# Substitutions in a minibinder designed against MoaE

The target was molybdenum cofactor biosynthesis protein MoaE from Candidatus Methanollivieraceae, possibly a single domain of it.

Target sequence: MTKITEEDFSIDEIVKKAKRRDIGAFVIYSGVVRDDRTKELDIGPADETAVEKLNEIREEAVKKFDIKSLDVVHRVGNLSVGENILLVVCGAAHRRDAFDACKFVIDEIKKKTPIHMEEIQEDAK

Starting binder sequence: DVIASLDFKVGDKNYKIKLSLYIYEEDGEEERELIGHVYEIDENGDELYLPLTAYIRKTEPFSKEEIKEAAEDLKDFAVEIFEEEEKNQ

All structures and binding effects described here were predicted by computation, not measured.

## Variant 1: L52A

The starting binder served as the first template. Its L52, on strand 4, rested against target Y29, and L52A cut this side chain back to a methyl group. The variant's predicted affinity, compared with that of the template, was far higher.

A52 only grazed target I28. Elsewhere, binder E40 gained a salt bridge to target R34, and binder K13 settled against the same arginine despite their like charges. The leucine may have been too bulky for the binder to seat well. This variant became the template.

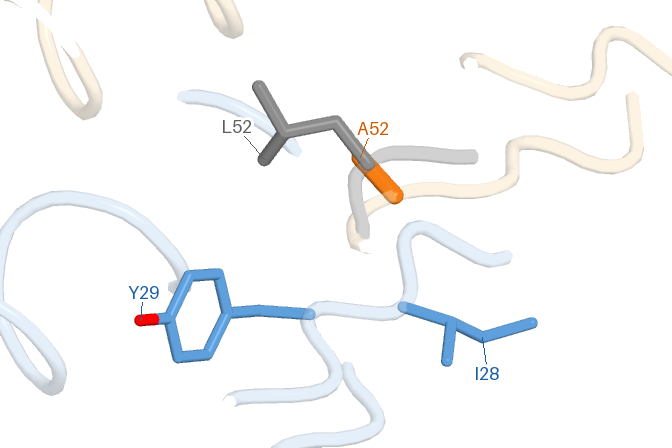
L52A with target I28 and Y29, showing the old side chain in gray, the new one in orange and target residues in blue. The close-ups each come from a single predicted structure, whose polar contacts are dashed; only those that persist from model to model count as bonds in the text.

## Variant 2: I56F

I56F put an aromatic ring on strand 4, where the isoleucine touched target R95. By the model's reckoning, the variant was about as good a binder as the template.

F56 reached both R95 and F99 of the target, but binder A54 lost its own contact with F99, so gains and losses may have cancelled. The template was kept.

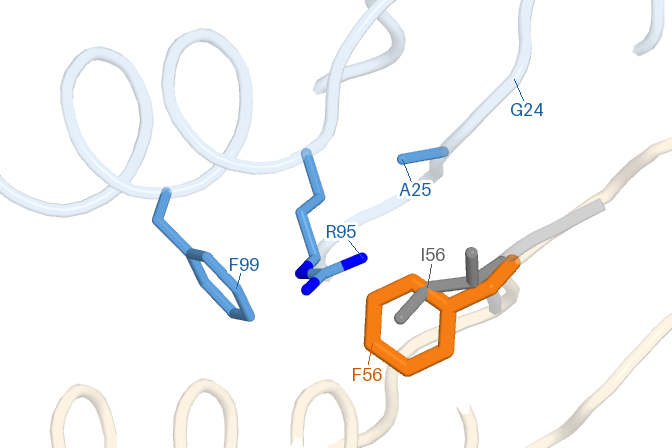
I56F beside target G24, A25, R95 and F99.

## Variant 3: A70L

A70L enlarged a helix 1 alanine that lay against target R95. With this substitution, predicted binding held roughly steady.

L70 met target F99 instead, while contacts along binder strand 4 were reshuffled. The site apparently had room for a larger hydrophobic group without rewarding it, and the template retained alanine.

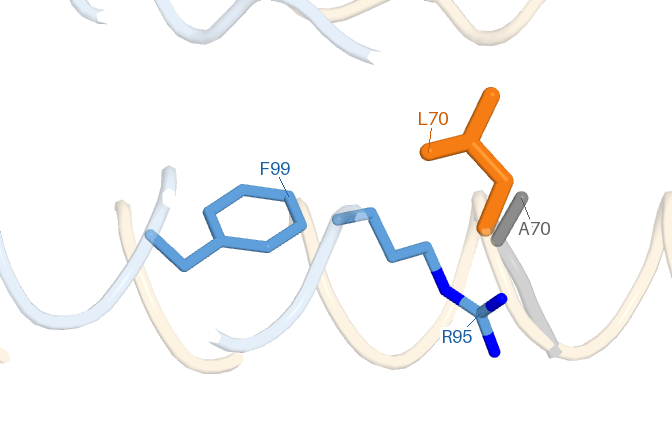
A70L near target R95 and F99.

## Variant 4: D73R

D73R reversed the charge of a helix 1 residue that formed a salt bridge with target R95 and touched target F99. Our calculations indicated that D73R strongly disfavored complex formation.

R73 still touched F99 and found a new partner in target D100, but it gave up the R95 bridge and lay close to target R96. These adjacent target arginines probably suited an acidic neighbor much better than another positive charge. The substitution was discarded.

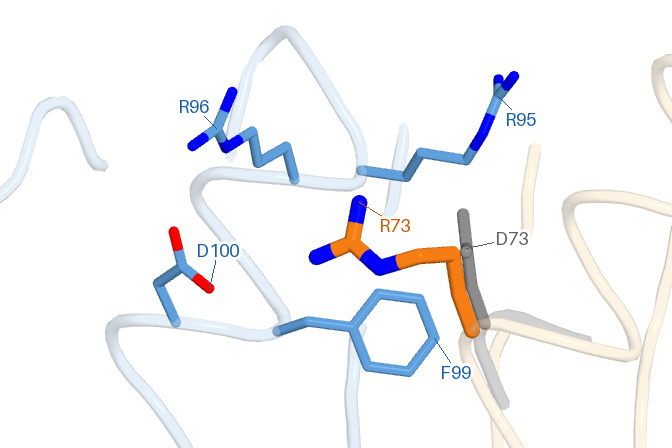
D73R among target R95, R96, F99 and D100.

## Variant 5: Y15K+P51V

Y15K+P51V replaced a strand 2 tyrosine that brushed target R34 and a loop proline whose backbone hydrogen-bonded to that of target S30. The pair seemed to leave predicted affinity intact.

V51 preserved the bond, as a main-chain interaction can when the side chain changes. K15 brought positive charge near R34, perhaps offset by a new salt bridge from binder E86 to that arginine. Neither substitution was adopted.

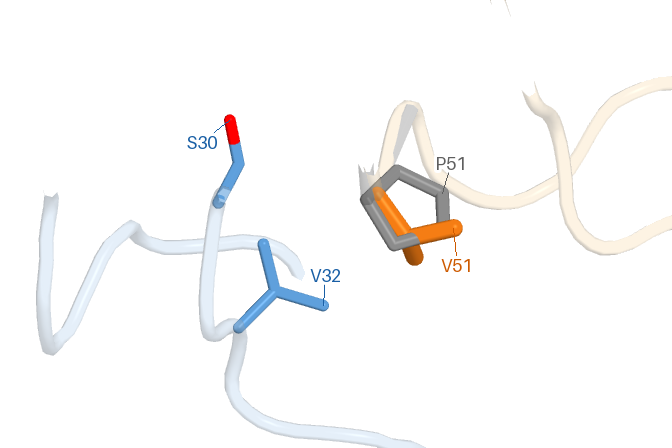
P51V with target S30 and V32.

## Variant 6: E66A+I81F

E66A+I81F altered helix 1, where E66 had marginal contact with target R95 and I81 nestled among target Y29, K103 and I106. With both substitutions present, the binder's hold on the target was predicted to loosen.

A66 made no lasting contact, and F81 kept Y29 and I106 but lost K103. The salt bridge from binder E69 to R95 also disappeared. The ring may have fitted poorly, or less negative charge near R95 may have hurt; the two effects could not be separated. The template stood.

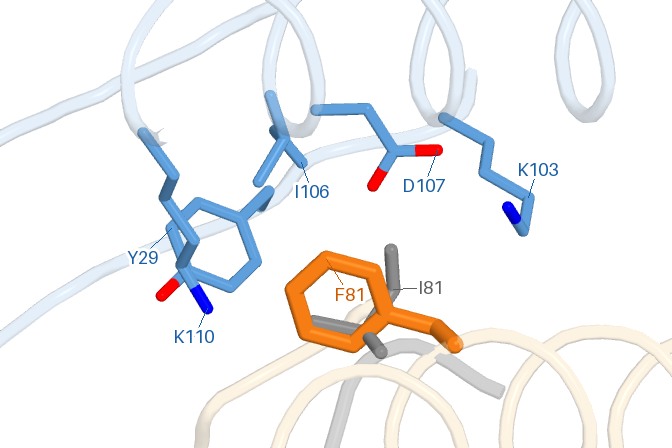
I81F amid target Y29, K103, I106, D107 and K110.

## Variant 7: L74Y

L74Y placed a tyrosine on helix 1, where leucine leaned on target F99. The variant's computed affinity was far lower than that of the template.

Y74 still touched F99, but binder Y49 lost its packing against target V32 and R34, and binder K13 also lost its packing against R34. The larger, polar-tipped ring may have disturbed how the binder sat, although the local contacts did not explain so large an effect. Leucine was retained.

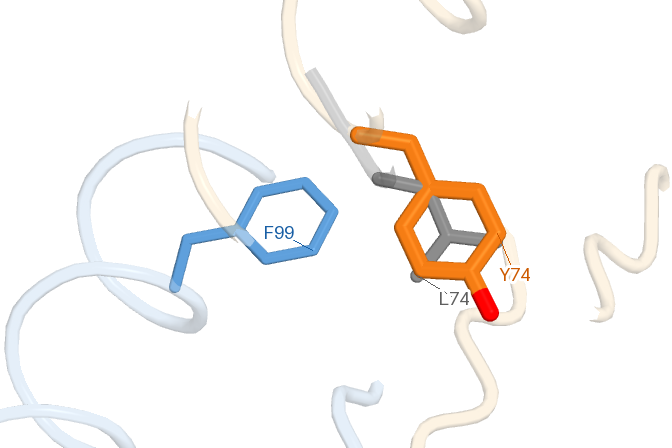
L74Y next to target F99.

## Variant 8: A70G+E80P

A70G+E80P changed two helix 1 residues, which touched target R95 and K103, respectively. As modelled, the variant was a weaker binder than the template.

G70 scarcely reached R95, while P80 stayed against K103. Glycine makes a helix more flexible, and proline lacks the amide hydrogen needed for helical hydrogen bonding, so either could have unsettled this helix. Both were dropped.

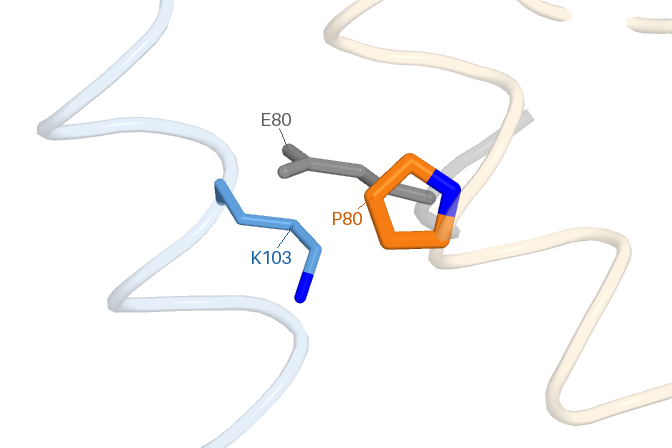
E80P alongside target K103.

## Variant 9: R57V

R57V removed a strand 4 arginine that hydrogen-bonded to the backbone of target R20 and I23, paired through its main chain with target G24, and lay near target K19. The predicted consequence was that binding stayed about the same.

V57 kept only the main-chain bond to G24. Relief from repulsion by K19 may have balanced the lost hydrogen bonds. The template was unchanged.

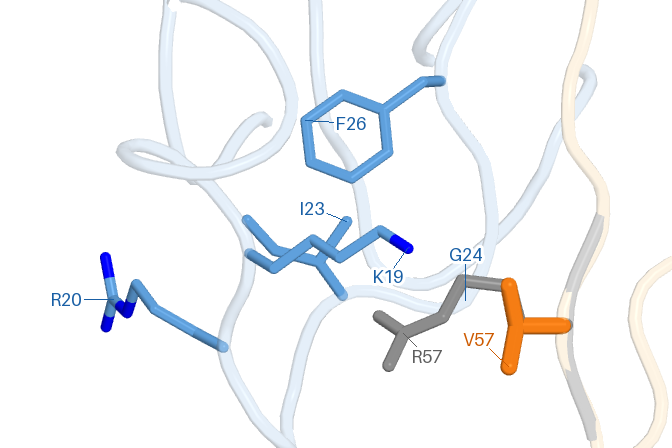
R57V with target K19, R20, I23, G24 and F26.

## Variant 10: E40K+F77V

E40K+F77V reversed the strand 3 charge that paired with target R34 and removed a helix 1 ring that contacted target V27, F99, C102 and K103. The calculations indicated that the pair heavily disfavored complex formation.

The variant could not be placed reliably on the target, so no new contacts could be read. Repulsion from R34 and a gap in the hydrophobic packing were both plausible causes, and neither was tested alone. The pair was rejected.

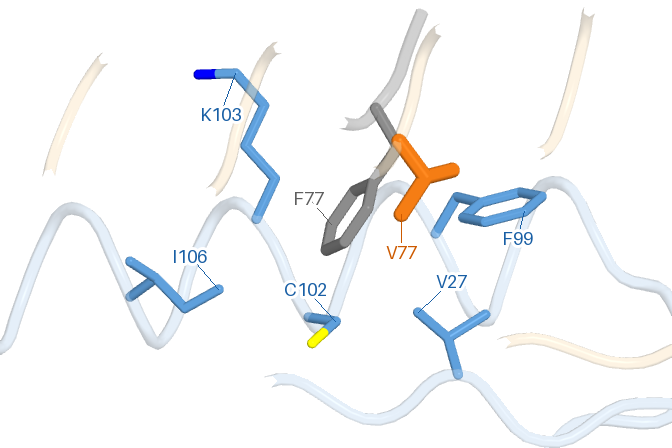
F77V, with the variant overlaid on the template's pose, near target V27, F99, C102, K103 and I106.

## Variant 11: T53I+Y55I

T53I+Y55I placed two isoleucines on strand 4. T53 and Y55 made backbone hydrogen bonds with target I28 and F26, respectively; both lay against I28, and Y55 also against F26. Together, the substitutions appeared to enhance predicted affinity.

The isoleucines kept all these interactions, and binder R57 gained packing against target G24 and F26. Isoleucine is hydrophobic and favors strand geometry, which probably suited pairing with this nonpolar target strand, though neither substitution could be credited alone. This variant, still carrying L52A, became the template.

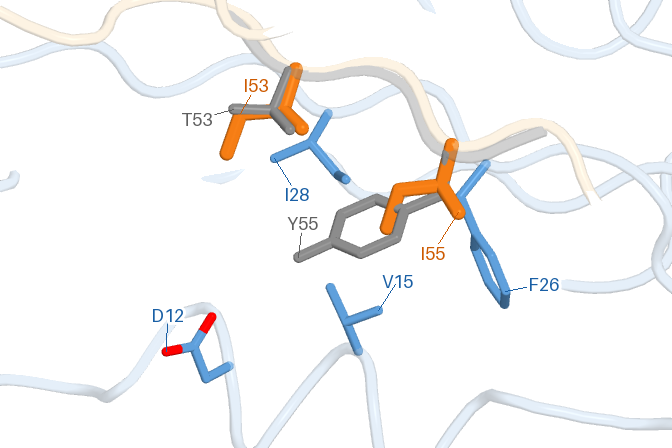
T53I+Y55I opposite target D12, V15, F26 and I28.

## Variant 12: E80S

E80S exchanged the helix 1 glutamate lying against target K103 for a small, neutral residue. With serine present, the binder's grip was expected to remain much the same.

S80 still touched K103, suggesting that neither length nor negative charge mattered much here. The template kept glutamate.

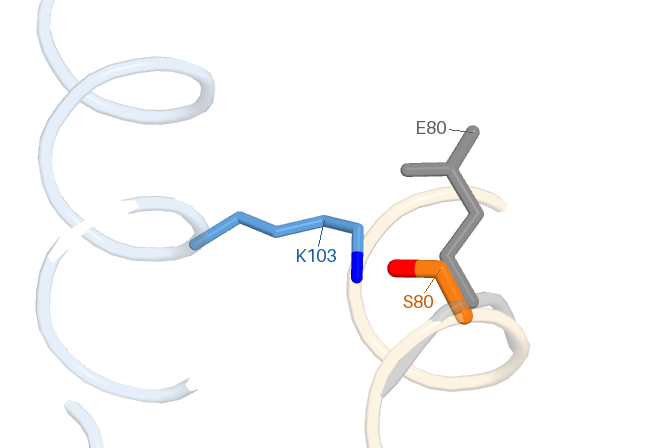
E80S beside target K103.

## Variant 13: I56F

I56F was now made in the template carrying I53 and I55, where I56 on strand 4 still contacted target R95. The variant's modelled affinity was about equal to the template's.

Once more, F56 touched R95 and added target F99 while binder A54 lost it. Salt bridges from binder D27 and E69 to target R21 and R95, respectively, also vanished. The ring again seemed to trade contacts, and it was not adopted.

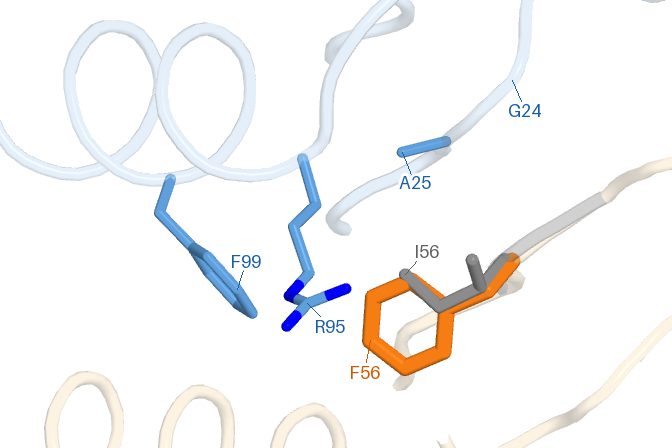
I56F in the updated template, with target G24, A25, R95 and F99.

## Variant 14: A54K

A54K introduced a long, charged side chain on strand 4, where alanine faced target F99. By the model's estimate, the variant bound more weakly than the template.

The binder shifted on the target. K54 now touched target F26 and paired with its backbone, while binder A52 paired with target I28, roles previously held by binder I55 and I53. Lysine probably could not fit against the nonpolar F99, making the strand slip in register. Alanine was retained.

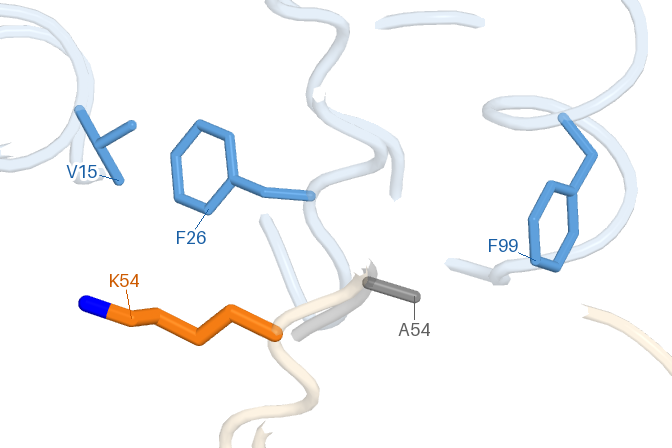
A54K near target V15, F26 and F99.

## Variant 15: L50M+I81V

L50M+I81V changed a loop leucine that skimmed target S30 and shortened the helix 1 isoleucine contacting target Y29, K103 and I106. Their joint consequence in the prediction was that binding held.

M50 remained peripheral, V81 kept the same partners, and binder E85 gained packing against Y29. These conservative changes apparently preserved the fit. Neither was carried forward.

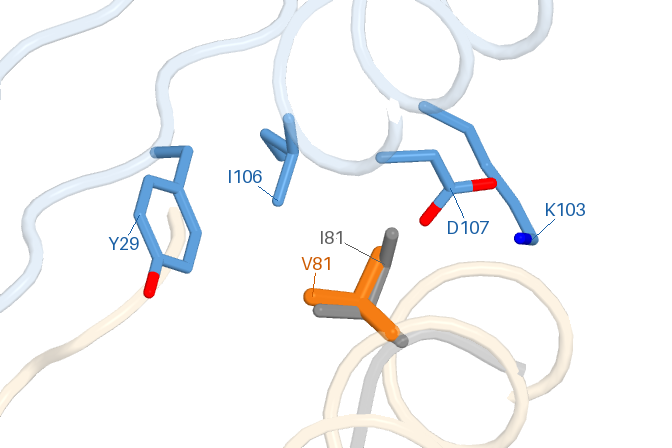
I81V from the double variant, with target Y29, K103, I106 and D107.

## Variant 16: I81V

I81V alone trimmed the helix 1 side chain facing target Y29, K103 and I106. Our calculations indicated that it was essentially neutral toward complex formation.

V81 maintained those contacts, so the extra carbon of isoleucine seemed dispensable. The result also implied that L50M had contributed little to the preceding variant. The template stayed as it was.

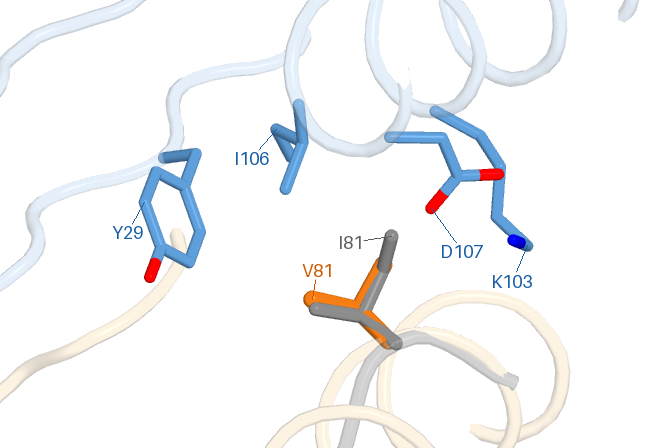
I81V alone, among target Y29, K103, I106 and D107.

## Variant 17: A70V

A70V put a branched side chain on helix 1, where alanine touched target R95. The substitution seemed to leave computed affinity largely intact.

V70 remained against R95, while binder D27 lost its salt bridge to target R21 and binder I55 its packing against target F26. As with leucine, added bulk appeared to be tolerated without benefit, and it was not adopted.

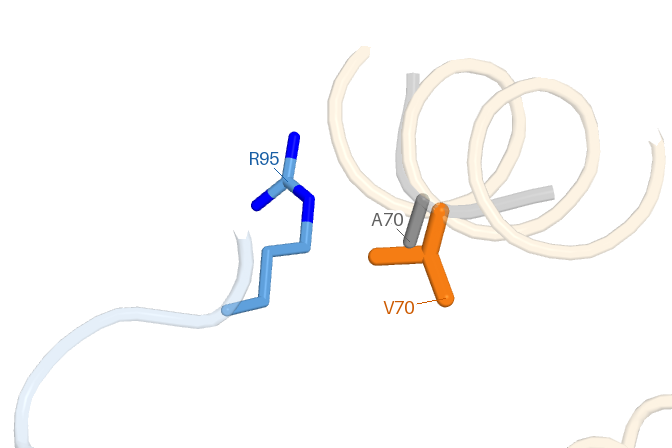
A70V next to target R95.

## The final design and what the target favors

The best design was L52A+T53I+Y55I, predicted to bind far better than the starting binder and with a confidently modelled interface.

Final sequence: DVIASLDFKVGDKNYKIKLSLYIYEEDGEEERELIGHVYEIDENGDELYLPAIAIIRKTEPFSKEEIKEAAEDLKDFAVEIFEEEEKNQ

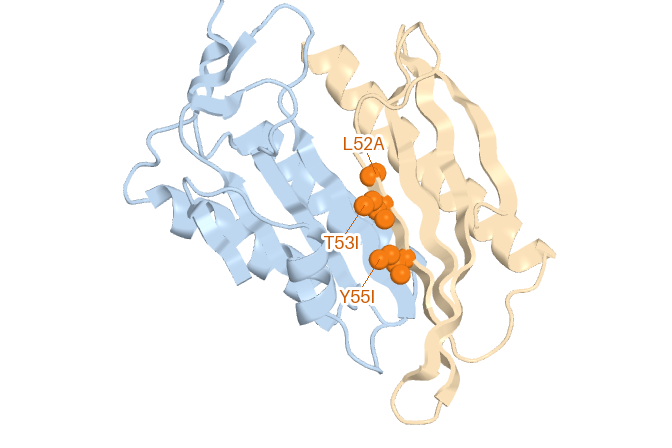
The whole final complex, with the target in pale blue, the binder in pale orange and the side chains of L52A, T53I and Y55I as orange spheres.

The predictions favor a binder whose strand 4 and preceding loop pair with the backbone of target G24, F26, I28 and S30. Along this strand they favor alanine over leucine at binder position 52, isoleucines together at 53 and 55 over target F26 and I28, and a small nonpolar residue at 54 facing target F99.

On binder helix 1, the favored arrangement has an acid at 73 beside target R95, leucine at 74 against F99, and isoleucine or valine at 81. Binder F77 in the hydrophobic patch and binder E40 opposite target R34 appear worth keeping, although they were only changed together. Binder positions 56, 57, 70 and 80 tolerate some variation without predicted gain.

The predictions argue against a positive charge at binder position 54 or 73 and against tyrosine at 74. Less certainly, because they were tested in pairs, E66A+I81F and the introduction of glycine and proline into helix 1 are also changes to avoid.